Designing a minibinder against the toxin RelE

The target is the addiction module toxin RelE from Sphingobacteriales, possibly a single domain of it. The binding site spans strands, the adjoining loops and nearby helices, and it mixes charged side chains with hydrophobic ones.

Target sequence: MHLEFLITEPFDNDMKSLLPVLQKRIKKTINSISGSLLNGKDKFTGRASMPHSFNLKDGLTSSLYLVEVGEGKKMIVAVDDDPIFDKLSLTLFRLVDNEKGDSVYKEIGQRLYKNQGLLK

Starting binder, 94 residues: SEEERIEELVDEAYEEIEKFVPEGFSESEKERVKELLREALELAKKSGSYFYLMRGRTEKAHIRLVYDQKSNEVKIEVKPVGEKEAYSFVLPLN

Structure prediction before any mutation:
Amino acid sequence: MHLEFLITEPFDNDMKSLLPVLQKRIKKTINSISGSLLNGKDKFTGRASMPHSFNLKDGLTSSLYLVEVGEGKKMIVAVDDDPIFDKLSLTLFRLVDNEKGDSVYKEIGQRLYKNQGLLK
Amino acid sequence: SEEERIEELVDEAYEEIEKFVPEGFSESEKERVKELLREALELAKKSGSYFYLMRGRTEKAHIRLVYDQKSNEVKIEVKPVGEKEAYSFVLPLN
Repeated sequence: MHLEFLITEPFDNDMKSLLPVLQKRIKKTINSISGSLLNGKDKFTGRASMPHSFNLKDGLTSSLYLVEVGEGKKMIVAVDDDPIFDKLSLTLFRLVDNEKGDSVYKEIGQRLYKNQGLLK
Repeated sequence: SEEERIEELVDEAYEEIEKFVPEGFSESEKERVKELLREALELAKKSGSYFYLMRGRTEKAHIRLVYDQKSNEVKIEVKPVGEKEAYSFVLPLN
């Protein structure tokens, strides 16, 4: 199983806007959380939530999570477990203040699923 | 036109994918692969899209498409059914 990070430009910009010491701490936390998905010591479930549900076509369920990463920040991430290609892929969409987490999660999910024609 | 460019990229990508499937695709599989490619390329060019990953399959192969917005490239991975290894190539969208 190979871990793959798909870093979006908005996420990269969010991270770069922080002081370097905060960037290091948050990156360390993200690596710890993501690595735990591979080694069976799950640190993801306790930090992740889905604060908004999306009504998707064809019985599909959302893979979008809002994840606590410390320093008063949350990230919006899609988690894709692909056993065919032996990959666990994490797409990092945004890194935002805790209080903005729910609204930004909803906005990203609506854009993501609307643009792919998946919303009912 | 943009539509003509998308079809050129679809045809180019399809020809590369087909090389990894020694038995070849049936006509319906070819149509399925081209539809997947077309959808991905249209999403990649759409302003405000959060497209980064798309998957599909036929009877003979699994296909995975990863869009890198910074390089404006699609990485295409092909895993023929019954094989252990996947093949990959990059499709620049410029």

All structures and binding outcomes here are computed, and none is measured. Each round makes substitutions in the incumbent, the best design so far, and they carry forward only if the variant displaces it. Substituted residues always belong to the binder, and the partners they touch belong to the target.

Round 1. E39→A + Y52→A + R55→Y + R64→K. E39 grazes target Q116, and Y52 rests on T8, T91 and F93. R55 forms salt bridges with D80 and D82, and R64 with E4 and D82. Put simply, the variant is predicted to bind far less tightly. No reliable complex emerges, so we can only suspect the combined cost of removing a ring and disturbing the charge pairs.

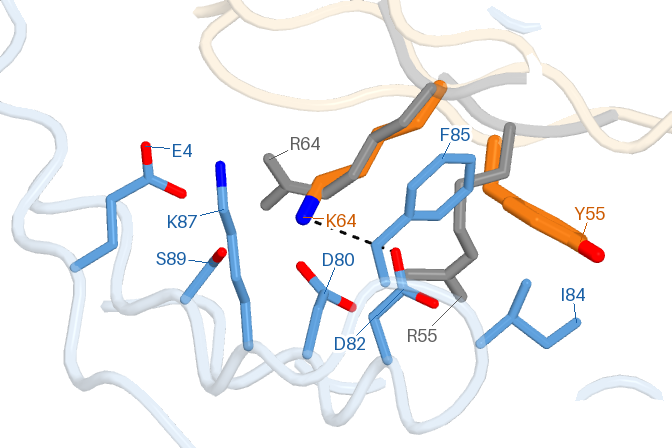
R64→K and R55→Y near target E4, D80 and D82, with old side chains gray, new ones orange and target residues blue. The close-ups each come from a single predicted structure, whose polar contacts are dashed; a bond that most other predictions lack is treated as absent in the text.

Round 2. L43→I + Y50→F + L53→A + A86→I. L43 touches target N115, L53 touches D80, and A86 touches F85. Y50 lies against F93, I108 and R111, hydrogen bonding to the last. The computed result is a loss in affinity. I43 shifts to Q116 and I86 keeps F85. F50 retains the packing without the hydrogen bond, while A53 scarcely reaches D80, and either loss could contribute.

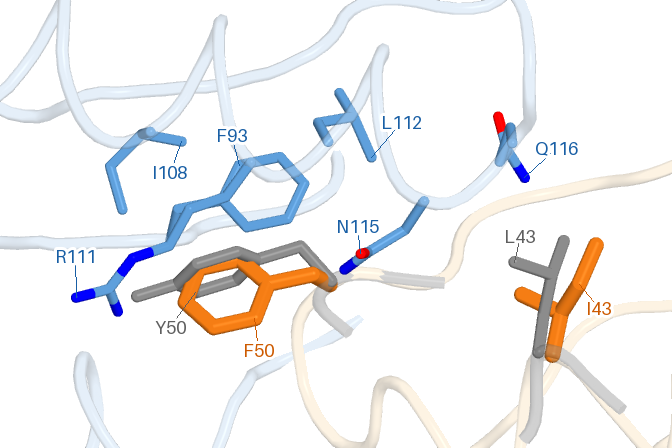
Y50→F and L43→I beside target F93, I108, R111, N115 and Q116.

Round 3. L43→V + F51→T + R55→K + K75→R. L43 meets target N115, F51 has no stable partner, R55 pairs with D80 and D82, and K75 sits near the like-charged K87. Predicted binding improves, and this variant becomes the incumbent. V43 adds Q116, T51 reaches L6, and K55 keeps both salt bridges. R75 gains a bridge to E4, plausibly through arginine's longer reach. Binder Q69 and K70 also engage target E9, so the credit cannot be assigned to one change.

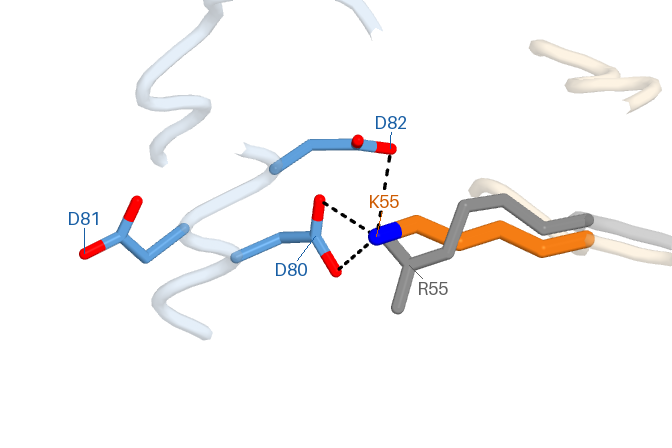
R55→K beside target D80, D81 and D82.

Round 4. S49→G + L53→I + M54→F + Q69→N. S49 brushes target T8 and P10, L53 touches D80, M54 has no regular partner, and Q69 hydrogen bonds to E9. The variant should bind more tightly, and it takes over as incumbent. G49 and F54 make only glancing contact and N69 loses the hydrogen bond, but I53 adds L6. Binder Y52 now lies against target L112 and hydrogen bonds to N115, suggesting a better fit along that helix.

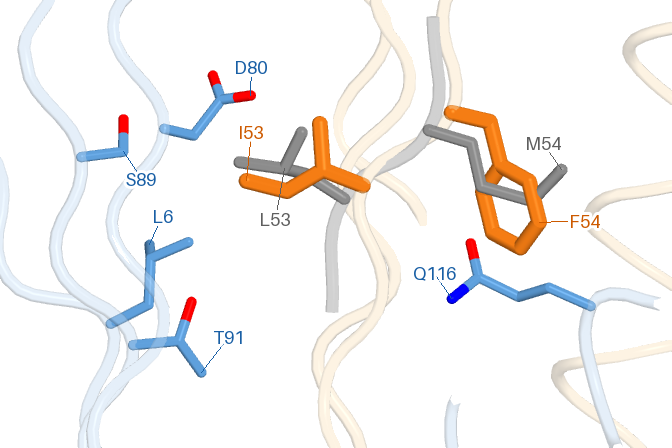
L53→I and M54→F with target L6, D80 and Q116.

Round 5. K46→E + Y50→Q + K70→N + K79→L. K46 holds target N115 through a backbone hydrogen bond, and Y50 covers F93, I108 and R111. K70 runs along I7 to E9 and pairs with D12, while K79 rests on I84 and F85. In the model, the binder sticks far less tightly. L79 keeps its partners, but E46 nearly leaves N115 and N70 retains only E9. Q50 hydrogen bonds to R111 yet loses I108, so a polar link apparently cannot offset these losses.

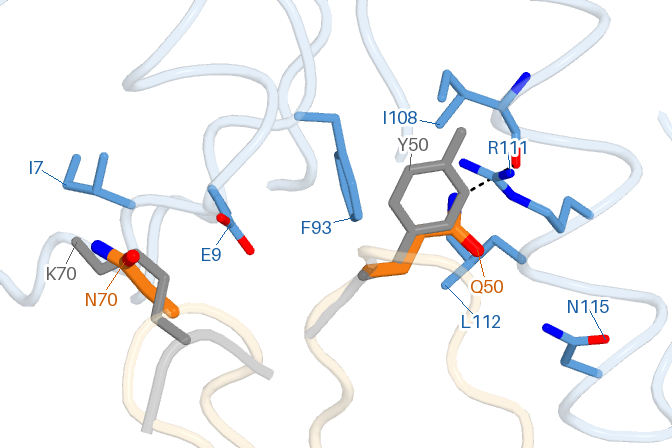
Y50→Q and K70→N with target I7, E9, F93, I108 and R111.

Round 6. F54→W + K55→Y + V66→I + E77→R. F54 grazes target Q116, K55 pairs with D80 and D82, V66 touches L6, and E77 lies on F85 and pairs with K87. The prediction is a large loss in affinity, with no dependable binding geometry. Charge is a likely cause, since Y55 cannot form salt bridges and R77 would face another positive residue.

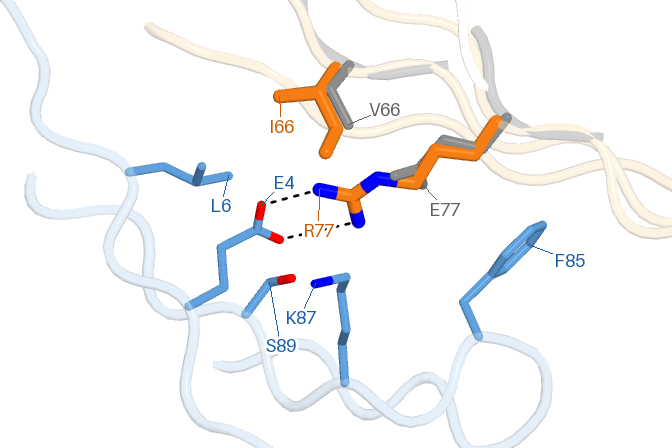
E77→R and V66→I near target L6, F85 and K87.

Round 7. Y50→L + R64→A + R75→Q + E77→D. Y50 covers the target's F93 patch. R64 bridges E4, D80 and D82 and hydrogen bonds to S89, R75 pairs with E4, and E77 pairs with K87. Predicted binding is greatly weakened, and the binder cannot be placed with confidence. Removing both arginines probably leaves the target's acidic groups poorly compensated.

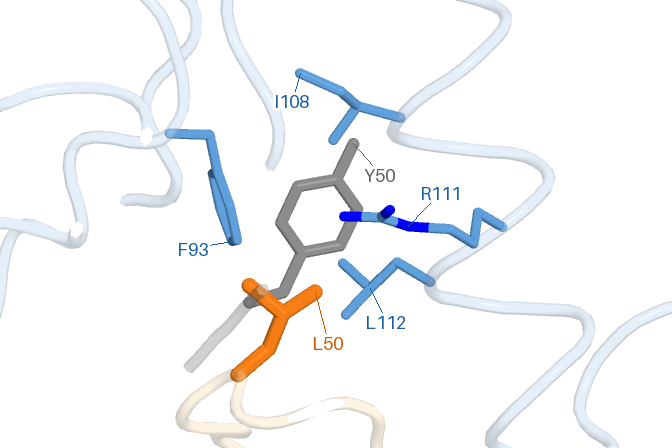
Y50→L beside target F93, I108, R111 and L112.

Round 8. F54→M + R75→Q + K79→M + A86→L. F54 skims target Q116, R75 pairs with E4, K79 touches I84 and F85, and A86 touches F85. This variant should bind much less tightly than the incumbent. M79 and L86 preserve the loop contacts, and M54 has no lasting partner. The likelier costs are that neutral Q75 drops the E4 bridge and binder Y52 lets go of target L112 and N115.

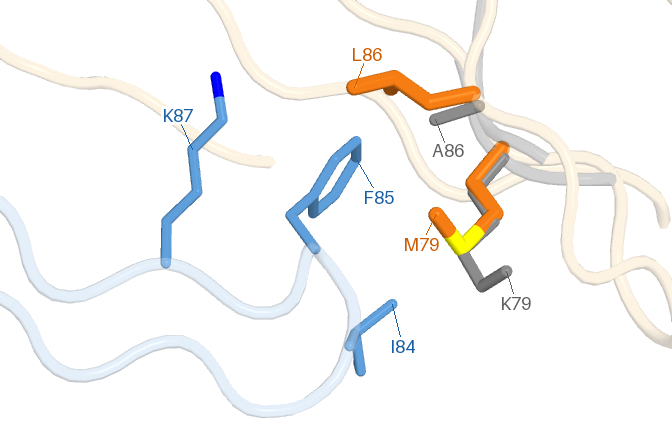
K79→M and A86→L beside target I84, F85 and K87.

Round 9. T51→K + K55→R + R64→K + R75→Q. T51 contacts target L6 and T91, while the other three pair with the acidic cluster of E4, D80 and D82. The variant is expected to stick far more weakly, and no trustworthy complex forms. Arginine at 55 made its salt bridges in the starting design, so suspicion falls more on the other changes. Lysine at 64, for example, keeps the charge but lacks arginine's broad hydrogen-bonding head.

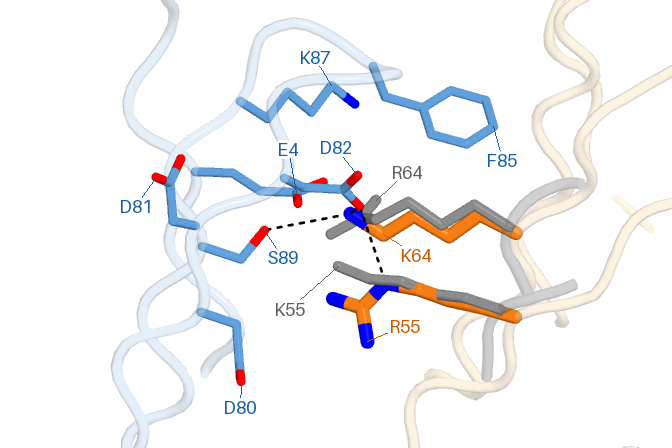
R64→K and K55→R near target E4, D80, D82 and S89.

Round 10. Y50→W + K70→R + V78→R + K79→S. Y50 sits on the target's F93 patch, K70 pairs with D12, V78 brushes F85, and K79 leans on I84 and F85. Modelled affinity falls sharply. Without a credible bound structure, contacts cannot explain why, though three larger side chains may crowd the fit.

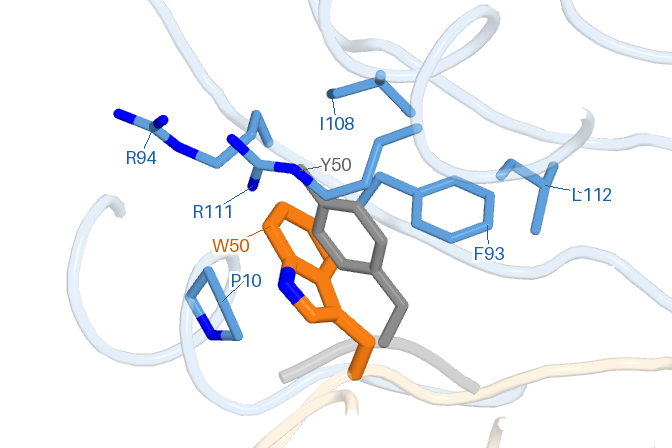
Y50→W beside target F93, I108, R111 and L112.

Round 11. G49→K + Y50→V + Y52→S + I53→Q. G49 skirts target T8 and P10, and Y50 covers the F93 patch. Y52 meets L112, N115 and Q116, and I53 meets L6 and D80. The computed verdict is much weaker binding. K49 makes little contact, V50 keeps only F93, and S52 disengages. Q53 gains a hydrogen bond to D80, but small residues probably cannot replace the surface that the tyrosines bury.

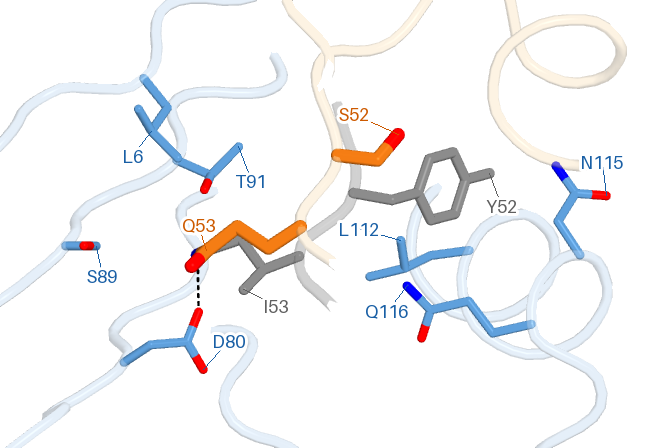
I53→Q and Y52→S with target L6, D80, L112, N115 and Q116.

Round 12. K46→L + K55→M + R75→Y + K79→L. K46 holds target N115, K55 pairs with D80 and D82, R75 pairs with E4, and K79 touches I84 and F85. The variant should bind far less tightly. L46 keeps the backbone hydrogen bond and L79 keeps its packing. M55 and Y75 form no salt bridges, and binder R64 loses target D80, which points to lost charge pairing.

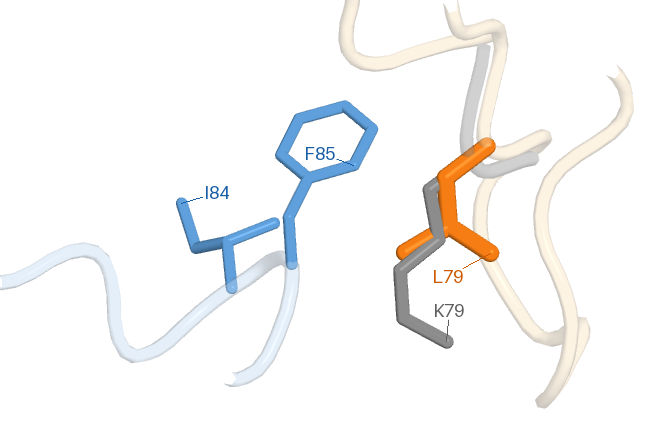
K79→L beside target I84 and F85.

Round 13. K46→M + V66→S + R75→M + E77→D. The original residues engage target N115, L6, E4 and K87, respectively. These substitutions are predicted to loosen binding greatly. D77 still touches F85 and pairs with K87. However, M46 leaves N115, S66 hardly reaches L6 and M75 cannot bridge to E4, so the damage probably lies among those three.

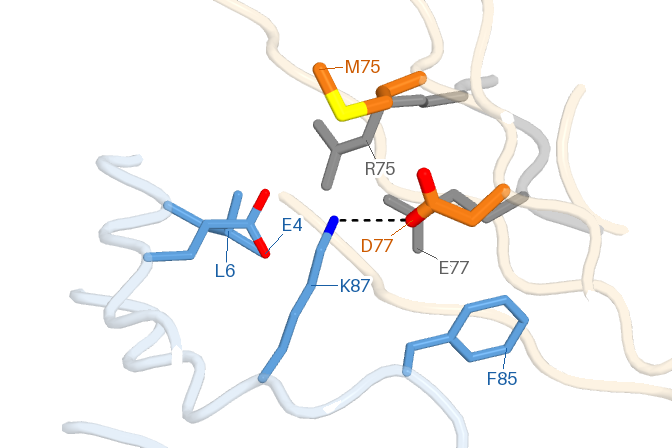
E77→D and R75→M near target E4, F85 and K87.

Round 14. V43→F + Y52→K + K70→L + V78→I. V43 and Y52 both contact target N115, K70 pairs with D12, and V78 grazes F85. The calculation gives a loss in affinity. I78 changes little, and L70 still lies along I7 to E9 but lacks the salt bridge. F43, K52 and the unchanged binder K46 all lose target N115, suggesting a looser hold on that helix.

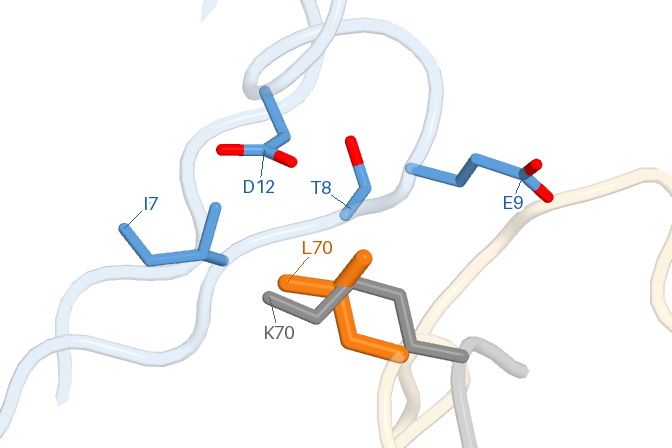
K70→L beside target I7, T8, E9 and D12.

Round 15. K46→D + Y50→T + Y52→L + K79→M. K46 holds target N115, the tyrosines span F93 and the helix from I108 to Q116, and K79 rests on I84 and F85. Predicted binding is weakened relative to the incumbent. M79 keeps its partners, but D46 disengages, T50 retains only F93, and L52 just brushes L112 and Q116. Reduced coverage of the helix is again a plausible reason.

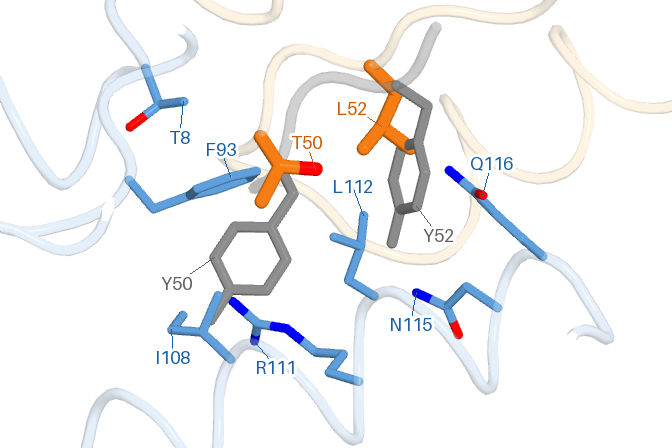
Y50→T and Y52→L with target F93, I108, R111, L112 and N115.

Round 16. K46→Q + V66→L + K70→L + E77→Q. K46 bonds to target N115, V66 touches L6, K70 pairs with D12, and E77 pairs with K87. This variant should bind much more weakly. Q46 and L66 keep their partners, and L70 and Q77 stay in contact without their salt bridges. Touching the target is apparently not enough where charges once matched.

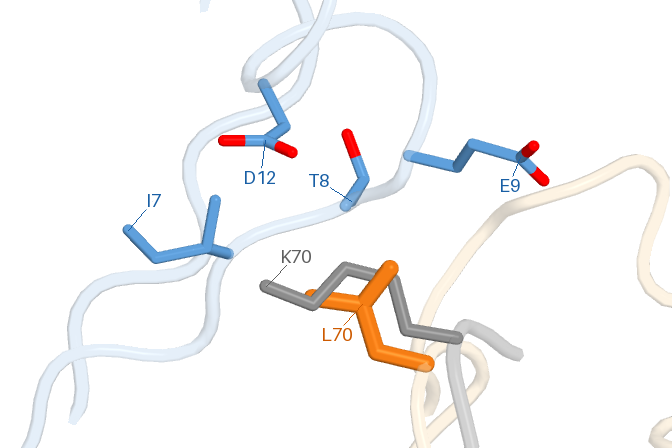
K70→L with target I7, T8, E9 and D12.

Round 17. E31→K + D68→L + V74→L + A86→S. Only A86 has a consistent partner, target F85. Put simply, the variant is predicted to stick more tightly, and it becomes the incumbent. S86 keeps F85, L68 grazes L6, K31 and L74 remain unengaged, and binder V43 regains target Q116. These small contact changes do not explain the gain, although a more positive binder may suit the site's acidic residues.

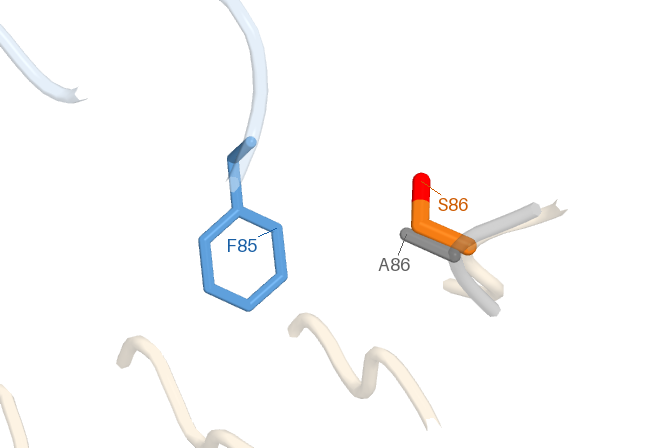
A86→S beside target F85.

Round 18. Y50→E + K55→I + N69→K + K70→N. Y50 covers the target's F93 patch and K55 pairs with D80 and D82. N69 now hydrogen bonds to the E9 backbone, and K70 pairs with D12. Computed affinity drops steeply. E50 gains a salt bridge to R111 and N70 bonds to the target backbone. These gains seem outweighed, as E50 loses I108, K69 disengages, and the bridges to D12, D80 and D82 from positions 70 and 55 disappear.

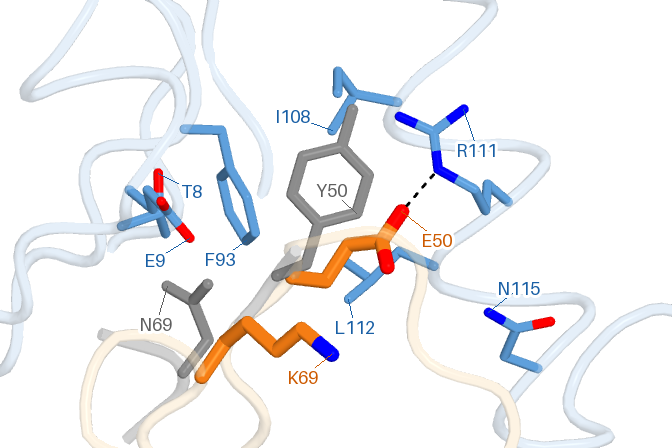
Y50→E and N69→K with target E9, F93, I108 and R111.

Round 19. K46→Y + I53→R + K55→L + R75→N. K46 holds target N115, I53 touches L6 and D80, K55 pairs with D80 and D82, and R75 pairs with E4. The model calls binding far weaker. R53 takes over the aspartate bridges that L55 cannot make, but gives up L6, while Y46 and N75 lose their partners. Relocating one charge seems unable to cover those losses.

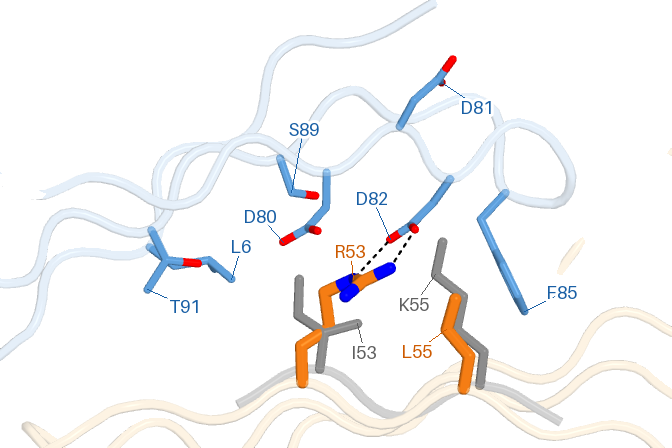
I53→R and K55→L near target L6, D80 and D82.

The best design is the one from round 17, which also carries the substitutions of rounds 3 and 4. It is predicted to bind far better than the start, with a confidently modelled interface.

Final binder: SEEERIEELVDEAYEEIEKFVPEGFSESEKKRVKELLREALEVAKKSGGYTYIFKGRTEKAHIRLVYLNKSNELRIEVKPVGEKESYSFVLPLN

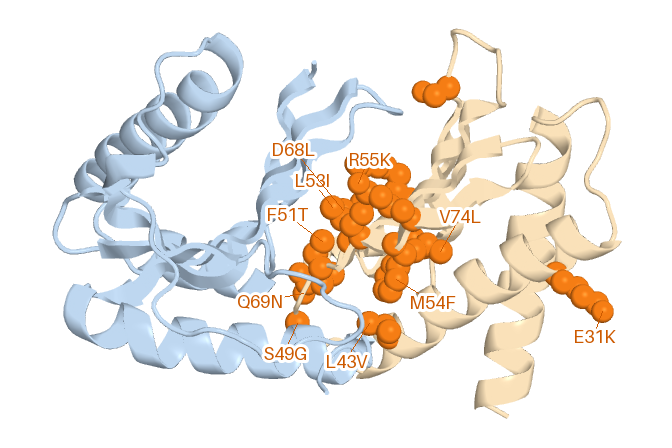
The whole final complex, with the target pale blue, the binder pale orange and side chains that differ from the start as orange spheres.

What does this target want? Substitutions always come in groups here, so preferences at single positions are inferences. The predictions favor matched charges: arginines at binder 64 and 75 and a positive residue at 55 for the target's E4, D80 and D82 cluster, lysine at 70 for D12, and an acid at 77 for K87.

They also favor broad packing. Tyrosines at binder 50 and 52 cover target F93 and the neighboring helix, while binder V43 and K46 hold target N115. The compact, branched binder residues T51, I53 and V66 meet target L6, and binder H62, K79 and S86 rest against the target's I84–F85 loop.

The changes to avoid, by these predictions, are neutralizing the paired charges, replacing either tyrosine, and giving up packing for a single new polar contact.